Designing a nanobody against a radical SAM protein

A site built from a β-strand and a neighbouring helix poses two chemical problems at once. The strand's backbone offers hydrogen bonds that demand precise alignment, while the greasy side chains beside it need covering without stranding the charges nearby. Here that site belongs to a radical SAM protein from Candidatus Enterovibrio luxaltus, possibly a single domain of it. All structures and binding effects are computed predictions, with no experimental measurements behind them.

The target: MEVKSLTLDKVQAMKEIGVTHPRFGLQTFNQEWRNNFNLTASIEQIKSASKILNDNFDYVSFDILYGMNGQSIEEMEIDLEQVISLNTSNIDIYPIDNVMT

The starting nanobody: QVQLQESGGGLVQAGGSLRLSCAASERIDSLSEMGWFRQGPGKEREFAAAIVFSLDFAYYADSVKGRFTISRDNDKNTVYLQMNSLKPDDTAVYYCAAHNSPSPSISLRASFFDYWGQGTQVTVSS

Predicted structure:
């Protein structure tokens, strides 16, 4: 599920059908990689969505991609630190080959 | 089943240092992650530090960042927590914890971790 489209109405609908462990794709906080993947949610939208999710669910999981061609270890660590700062329950880390094909 | 045994706790003056050890009963390079939680008097158990082995990535609670360092020795199946600039508020039982998963994950929650040690007391006097 994409964070850009998250609304309070959608959160309520998720609760009504029994979702307890929502999982969302963030992929990266690096703007150049976001542009390359056509990820249109802004960093501000991501932060707003994470607050809504953390306020409404006991367990929230975000996905972070790694292994982009040309990604440095330092760039990966910055992404991990950024998503940790969202105070979420879990961060799943996936190689790009599993997502983009 | 992974068994974890902490050691290195004790009494120390404020500003001092301690190093905790956590020995695992199996190879730590077969686990996804190990870390440390702590529980102070009358408080909930809280995250302190952890390391994700496949990524060699360490992360810390804000309250200990810059003062605590987690490290590992694969040959000894041991994870260490170096605690510097200790404060009375660091007084707690420190628990070693481990998680095993097919893919790397990061969490600050105790419920994420499957295996736990018995704890070692750290007391920081003023």
């Amino acid at each position: 599920m994409e964070v850009k489209s998250l609304t309070l109405d959608k959160v309520q609908a998720m609760k009504e059908i029994g979702v307890t462990h929502p999982r969302f794709g963030l992929q990266t906080f690096n703007q150049e990689w976001r542009n390359n993947f056509n990820l249109t949610a802004s960093i501000e939208q991501i932060k707003s969505a994470s607050k809504i999710l953390n306020d409404n669910f006991d367990y929230v999981s975000f996905d972070i991609l790694y292994g982009m061609n040309g990604q440095s270890i330092e760039e990966m660590e910055i992404d991990l630190e950024q998503v940790i700062s969202l105070n979420t329950s879990n961060i799943d880390i996936y190689p790009i080959d599993n997502v983009m094909t | 089943q992974v068994q974890l045994q902490e050691s290195g706790g004790g009494l120390v003056q404020a500003g001092g240092s301690l190093r905790l050890s956590c020995a695992a009963s199996e190879r730590i390079d077969s686990l996804s992650e190990m870390g440390w939680f702590r529980q102070g008097p009358g408080k909930e158990r809280e995250f302190a530090a952890a390391i994700v082995f496949s990524l060699d990535f360490a992360y810390y609670a804000d309250s200990v960042k810059g003062r605590f360092t987690i490290s590992r020795d694969n040959d000894k199946n041991t994870v260490y927590l170096q605690m510097n600039s200790l404060k009375p508020d660091d007084t707690a039982v420190y628990y070693c914890a481990a998680h095993n998963s097919p893919s790397p994950s990061i969490s600050l929650r105790a419920s994420f971790f499957d295996y736990w040690g018995q704890g070692t007391q750290v007391t920081v006097s003023s």

Residues are numbered sequentially along each chain. The nanobody's CDR3 loop initially pairs with the target's I91 and I93, on a strand that also carries D92, while CDR2 covers helix residues E77, L80, E81 and I84. Mutations are always in the nanobody, and each candidate is compared with the working design, the best so far.

The first candidate is S105I/L108R, in CDR3. S105 hydrogen-bonds to the target's D92, and L108 grazes its N87 and S89. The pair underperforms in silico, with no reliable binding mode. Losing the hydroxyl may matter, though either mutation could be responsible.

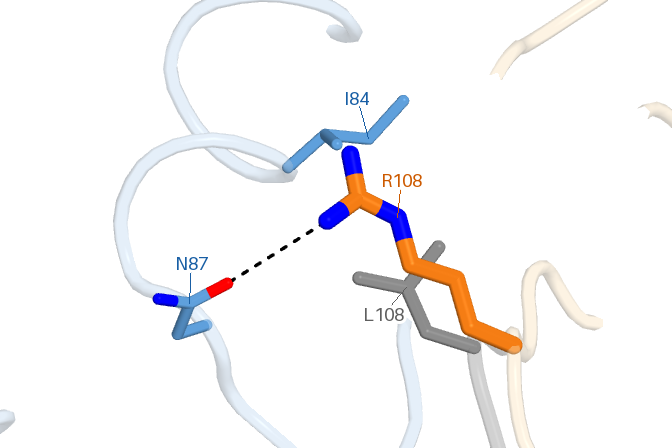
L108R near the target's I84 and N87, with the old side chain gray, the new one orange and target residues blue. These views use one predicted model apiece and draw its polar contacts as dashes; some don't hold up in repeat predictions, and the text doesn't count them.

F57N/Y59F alters CDR2, where F57 lies across the target's E77, L80, E81 and I84, and the nanobody's Y59 touches I84. Predicted affinity falls, and the placement becomes uncertain. A small, polar asparagine is probably poor cover for that helix.

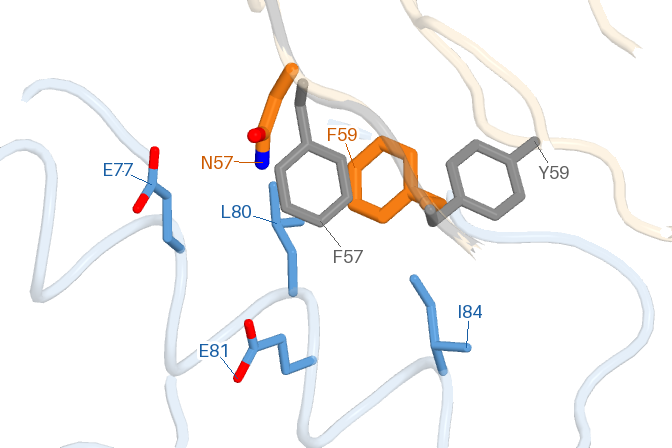
F57N/Y59F beside the target's E77, L80, E81 and I84.

P102E/S103R changes CDR3 residues that lack any lasting target contact. Predicted affinity is about the same. R103 packs and hydrogen-bonds with the target's Y94 while E102 finds no partner, and the working design stands.

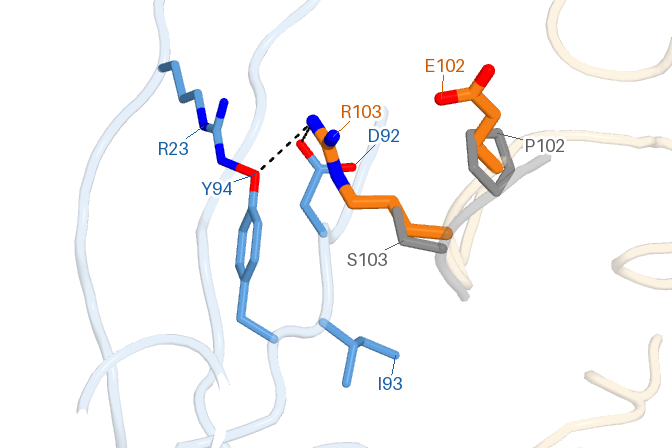
P102E/S103R with the target's R23, D92, I93 and Y94.

S103R/I106A combines that arginine with trimming I106, which nestles among the target's L80, I84, I91 and I93. It outperforms in silico and becomes the working design. R103 rests on Y94, A106 keeps the backbone bond to I91, and the nanobody's L108 gains one to the target's S89, although S105 and S107 lose hydrogen bonds. The loop seems to reseat itself, but neither mutation can be credited alone.

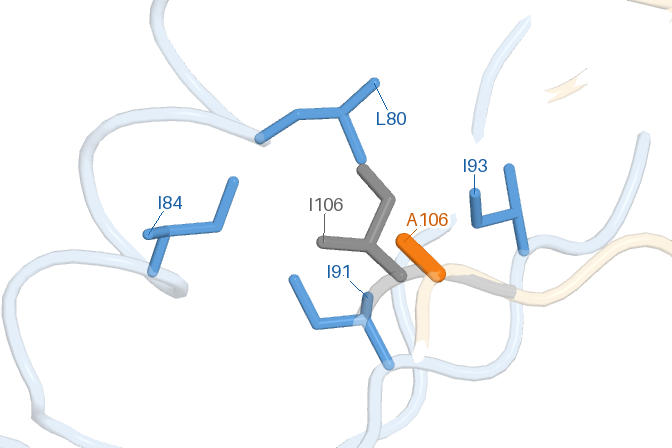
I106A facing the target's L80, I84, I91 and I93.

Next comes A106F/F112W. A106 sits against the target's I91, and F112, later in CDR3, against its Y59, S89 and N90. The candidate is predicted to bind more weakly and has no dependable pose. Either larger side chain might crowd the loop.

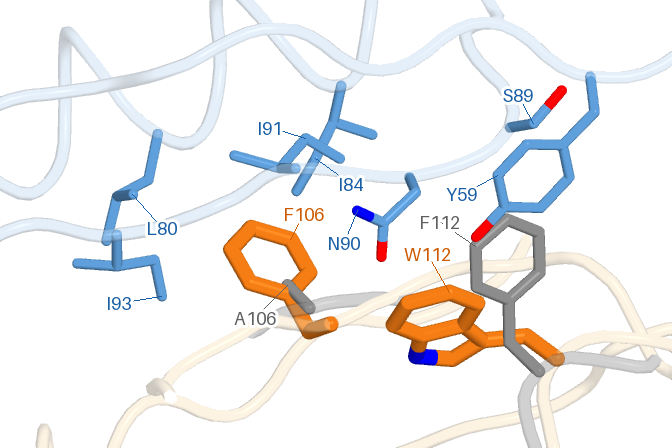
A106F/F112W among the target's Y59, L80, I84, S89, N90, I91 and I93.

R103M/S105L replaces the arginine on the target's Y94 and the serine that now only skims N90 through I93. Predicted affinity falls sharply, leaving no trustworthy structure. Both mutations put hydrocarbon-rich groups near the acidic D92, a plausible mismatch.

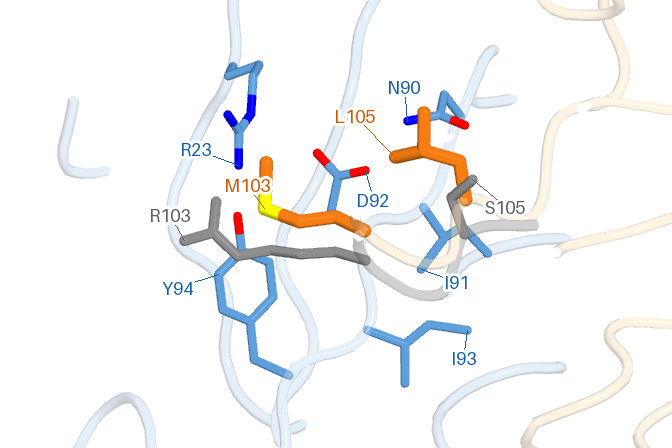
R103M/S105L laid onto the earlier pose, by the target's R23, D92 and Y94.

Back in CDR2, L55T/Y59N changes the leucine touching the target's Y66 and I93 and the tyrosine touching its I84. This underperforms badly in silico, without a convincing arrangement. The smaller, polar replacements probably give up hydrophobic cover.

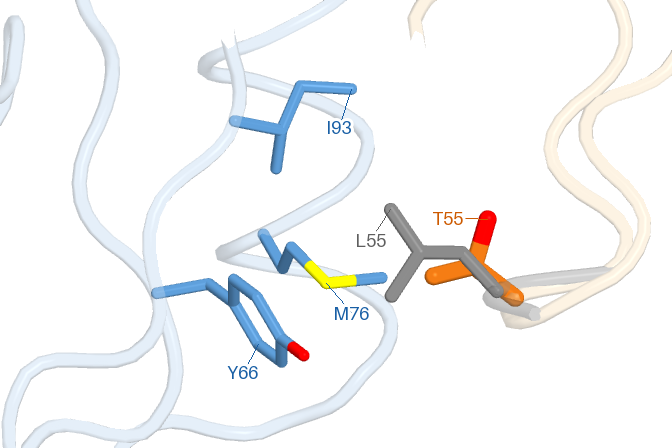
L55T laid onto the earlier pose, near the target's Y66, M76 and I93.

In S105D/A106P, the old serine brushes the target strand and the alanine bonds through its backbone to I91. Binding is predicted to be much weaker, and no clear pose emerges. Aspartate could repel D92, and proline lacks the backbone NH used in strand pairing.

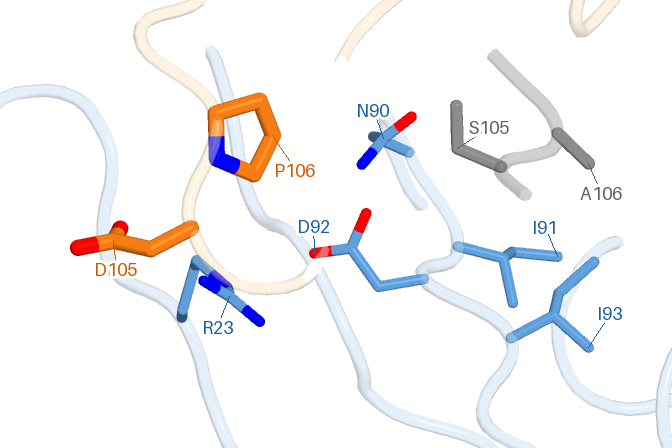
S105D/A106P laid onto the earlier pose, along the target's N90, I91, D92 and I93.

P104V changes a proline whose backbone bonds to the target's I93. Predicted affinity rises, and valine is carried forward. It keeps that bond and packs against I93, while R103 trades Y94 for a salt bridge with D92. Valine's preference for strand geometry likely helps.

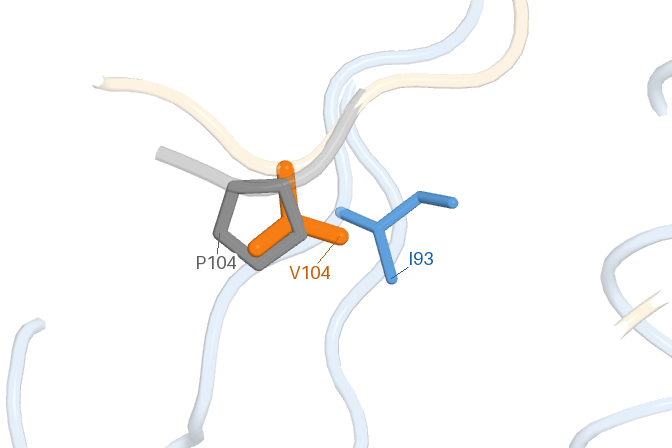
P104V next to the target's I93.

A106I restores the original residue where alanine meets the target's I91. The candidate underperforms in silico. Isoleucine again reaches L80, I84 and I93, but the nanobody's S107 loses a hydrogen bond to N90 and L108 its backbone bond to S89. In this loop, the added bulk seems to cost strand pairing.

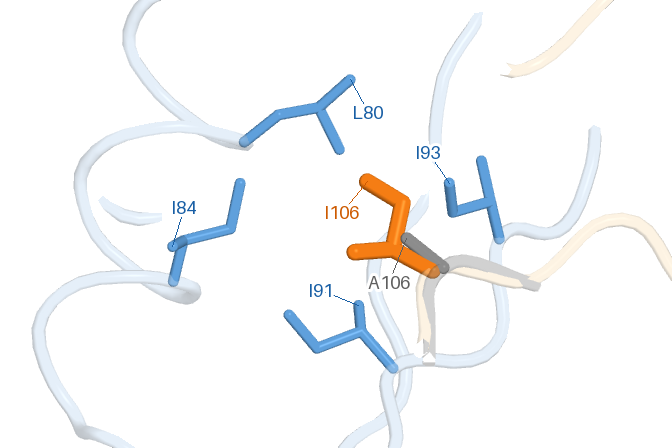
A106I among the target's L80, I84, I91 and I93.

S111Y enlarges a CDR3 serine lying on the target's Y59. Predicted binding hardly changes, so serine stays. The tyrosine retains that contact and adds packing and a hydrogen bond with the target's H21, to no evident benefit.

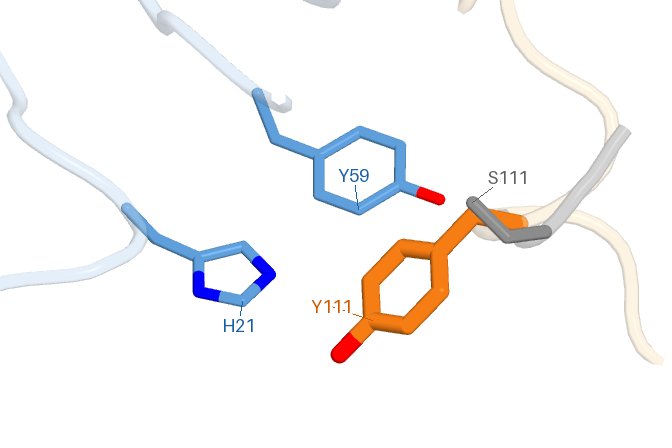
S111Y with the target's H21 and Y59.

S105Y puts an aromatic ring where serine lightly touches the target's N90 through I93. Predicted affinity drops steeply, and the nanobody cannot be placed with confidence. A hydroxyl on so large a side chain probably does not fit.

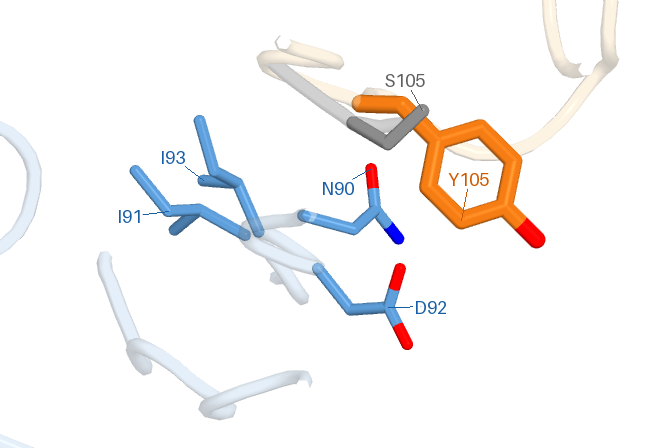
S105Y beside the target's N90, I91, D92 and I93.

S105T/S111K changes that same serine and the one on the target's Y59. The pair is predicted to bind more tightly and becomes the working design. T105 packs against D92, and K111 stays on Y59. Threonine may suit the strand, and lysine the nearby acidic D58, though their contributions are not separated.

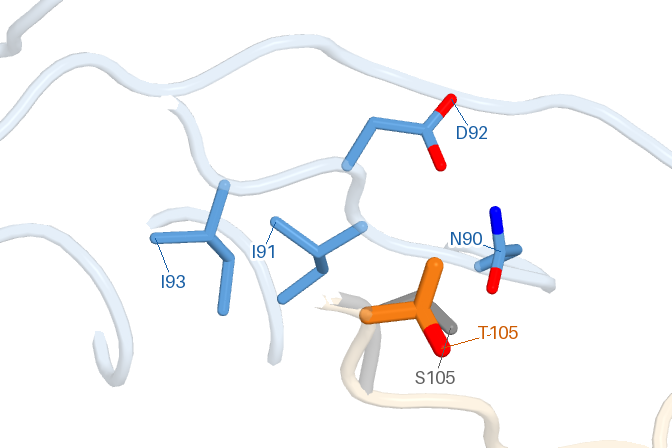
S105T along the target's N90, I91, D92 and I93.

A106I returns in this new setting, again replacing the alanine on the target's I91. This time it outperforms in silico and is kept. I106 contacts I84, I91 and I93 but not L80, and T105 gains hydrogen bonds to D92 and the backbone of I91. L108 sheds some packing yet keeps its backbone bond to S89. The updated loop apparently accommodates isoleucine while staying paired.

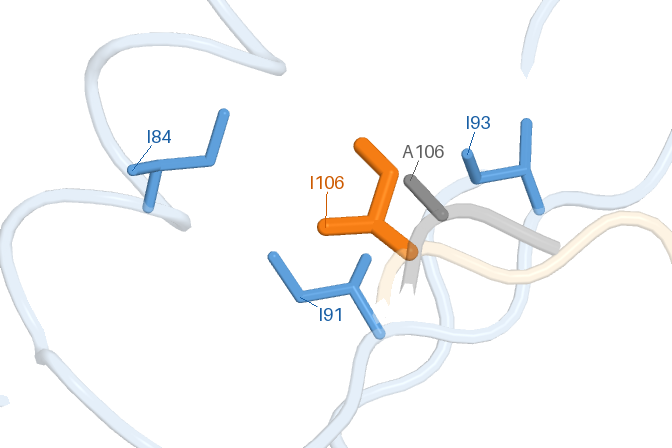
A106I against the target's I84, I91 and I93.

T105P replaces the threonine now bonded to the target's I91 and D92. It is predicted to bind far more weakly. Proline packs on D92 and I93 but makes neither bond. Also gone are V104's backbone bond to I93 and the salt bridge from framework K65 to the target's E81, suggesting that the disruption spreads.

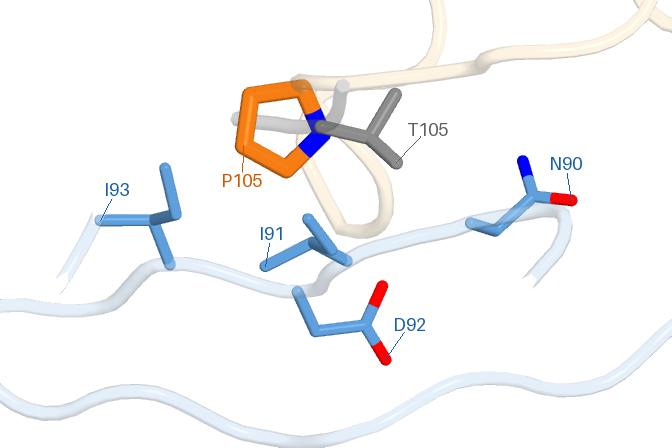
T105P by the target's N90, I91, D92 and I93.

A110P changes a CDR3 alanine with no persistent target contact. Predicted affinity falls. Proline also stays clear of the target, but T105 loses its hydrogen bonds and I106 picks up L80, so the ring may reshape the loop from a distance.

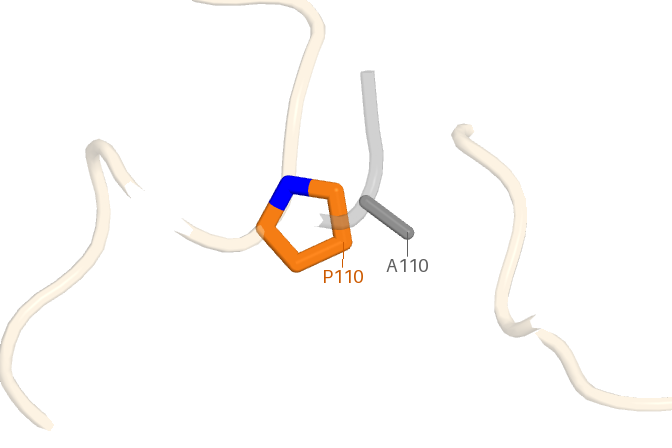
A110P, with no target residue close enough to draw.

K111Y swaps out a lysine that by now forms a salt bridge with the target's D58. The candidate underperforms by a wide margin in silico. Tyrosine reaches the target's H21 and Y59 as before, but the salt bridge and T105's hydrogen bonds vanish. Since tyrosine was about equal to serine earlier, the cost probably lies in losing lysine.

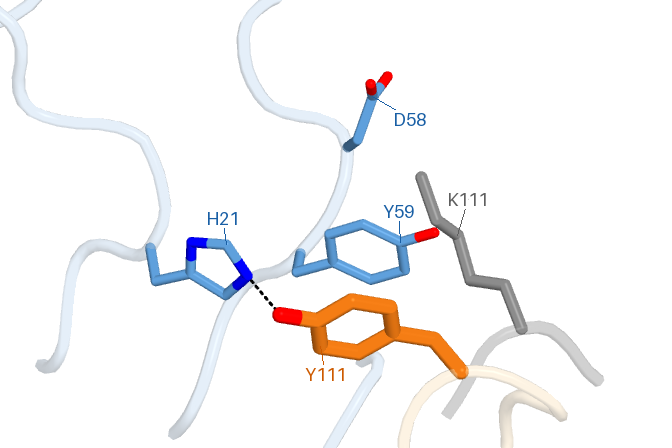
K111Y near the target's H21, D58 and Y59.

F112L replaces the ring resting on the target's D58, Y59 and S89. Weaker binding is predicted. Leucine touches Y59, S89 and N90 but leaves D58, and T105 again loses its bonds. The ring may help brace the loop.

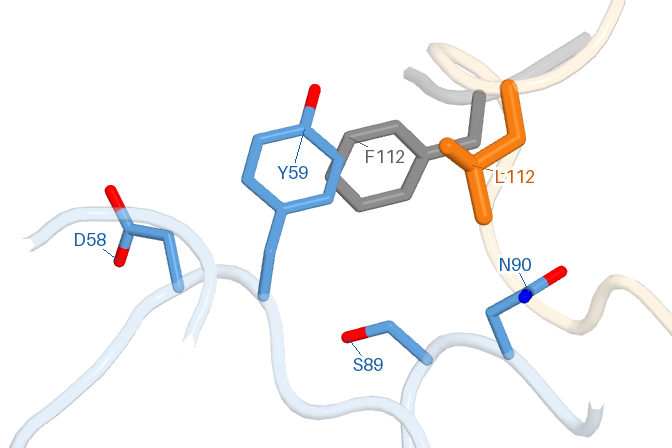
F112L with the target's D58, Y59, S89 and N90.

The best design overall carries S103R/P104V/S105T/S111K, with I106 restored. It far outperforms the starting nanobody in silico, and its interface is predicted with confidence.

The final sequence: QVQLQESGGGLVQAGGSLRLSCAASERIDSLSEMGWFRQGPGKEREFAAAIVFSLDFAYYADSVKGRFTISRDNDKNTVYLQMNSLKPDDTAVYYCAAHNSPRVTISLRAKFFDYWGQGTQVTVSS

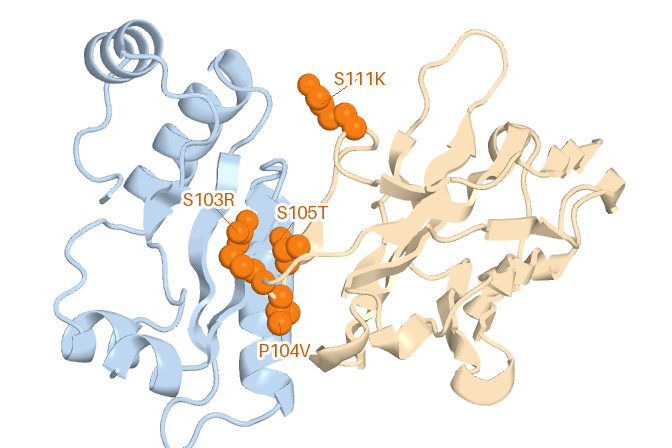
The final complex, with the target pale blue, the nanobody pale orange and side chains that differ from the start as orange spheres.

For this target, the predictions favor a CDR3 that pairs along the strand, with the backbones of V104, I106 and L108 bonded to the target's I93, I91 and S89. Nanobody position 104 suits valine, and 105 a small hydroxyl-bearing residue, here threonine, facing D92. Isoleucine at 106 is favored only when its neighbours let that pairing survive. Positive side chains at 103 and 111 meet the target's D92 and D58. The nanobody's L55, F57 and Y59 supply hydrophobic cover around the target's I93 and helix, and F112 rests on the target's Y59.

The predictions discourage proline at 105 or 110 and tyrosine at 105. Less certainly, since those mutations came in pairs, they also discourage greasy or acidic residues at 105, proline or phenylalanine at 106, and small polar replacements in CDR2. Extra contacts are not expected to pay when they cost the loop its hydrogen bonds to the strand.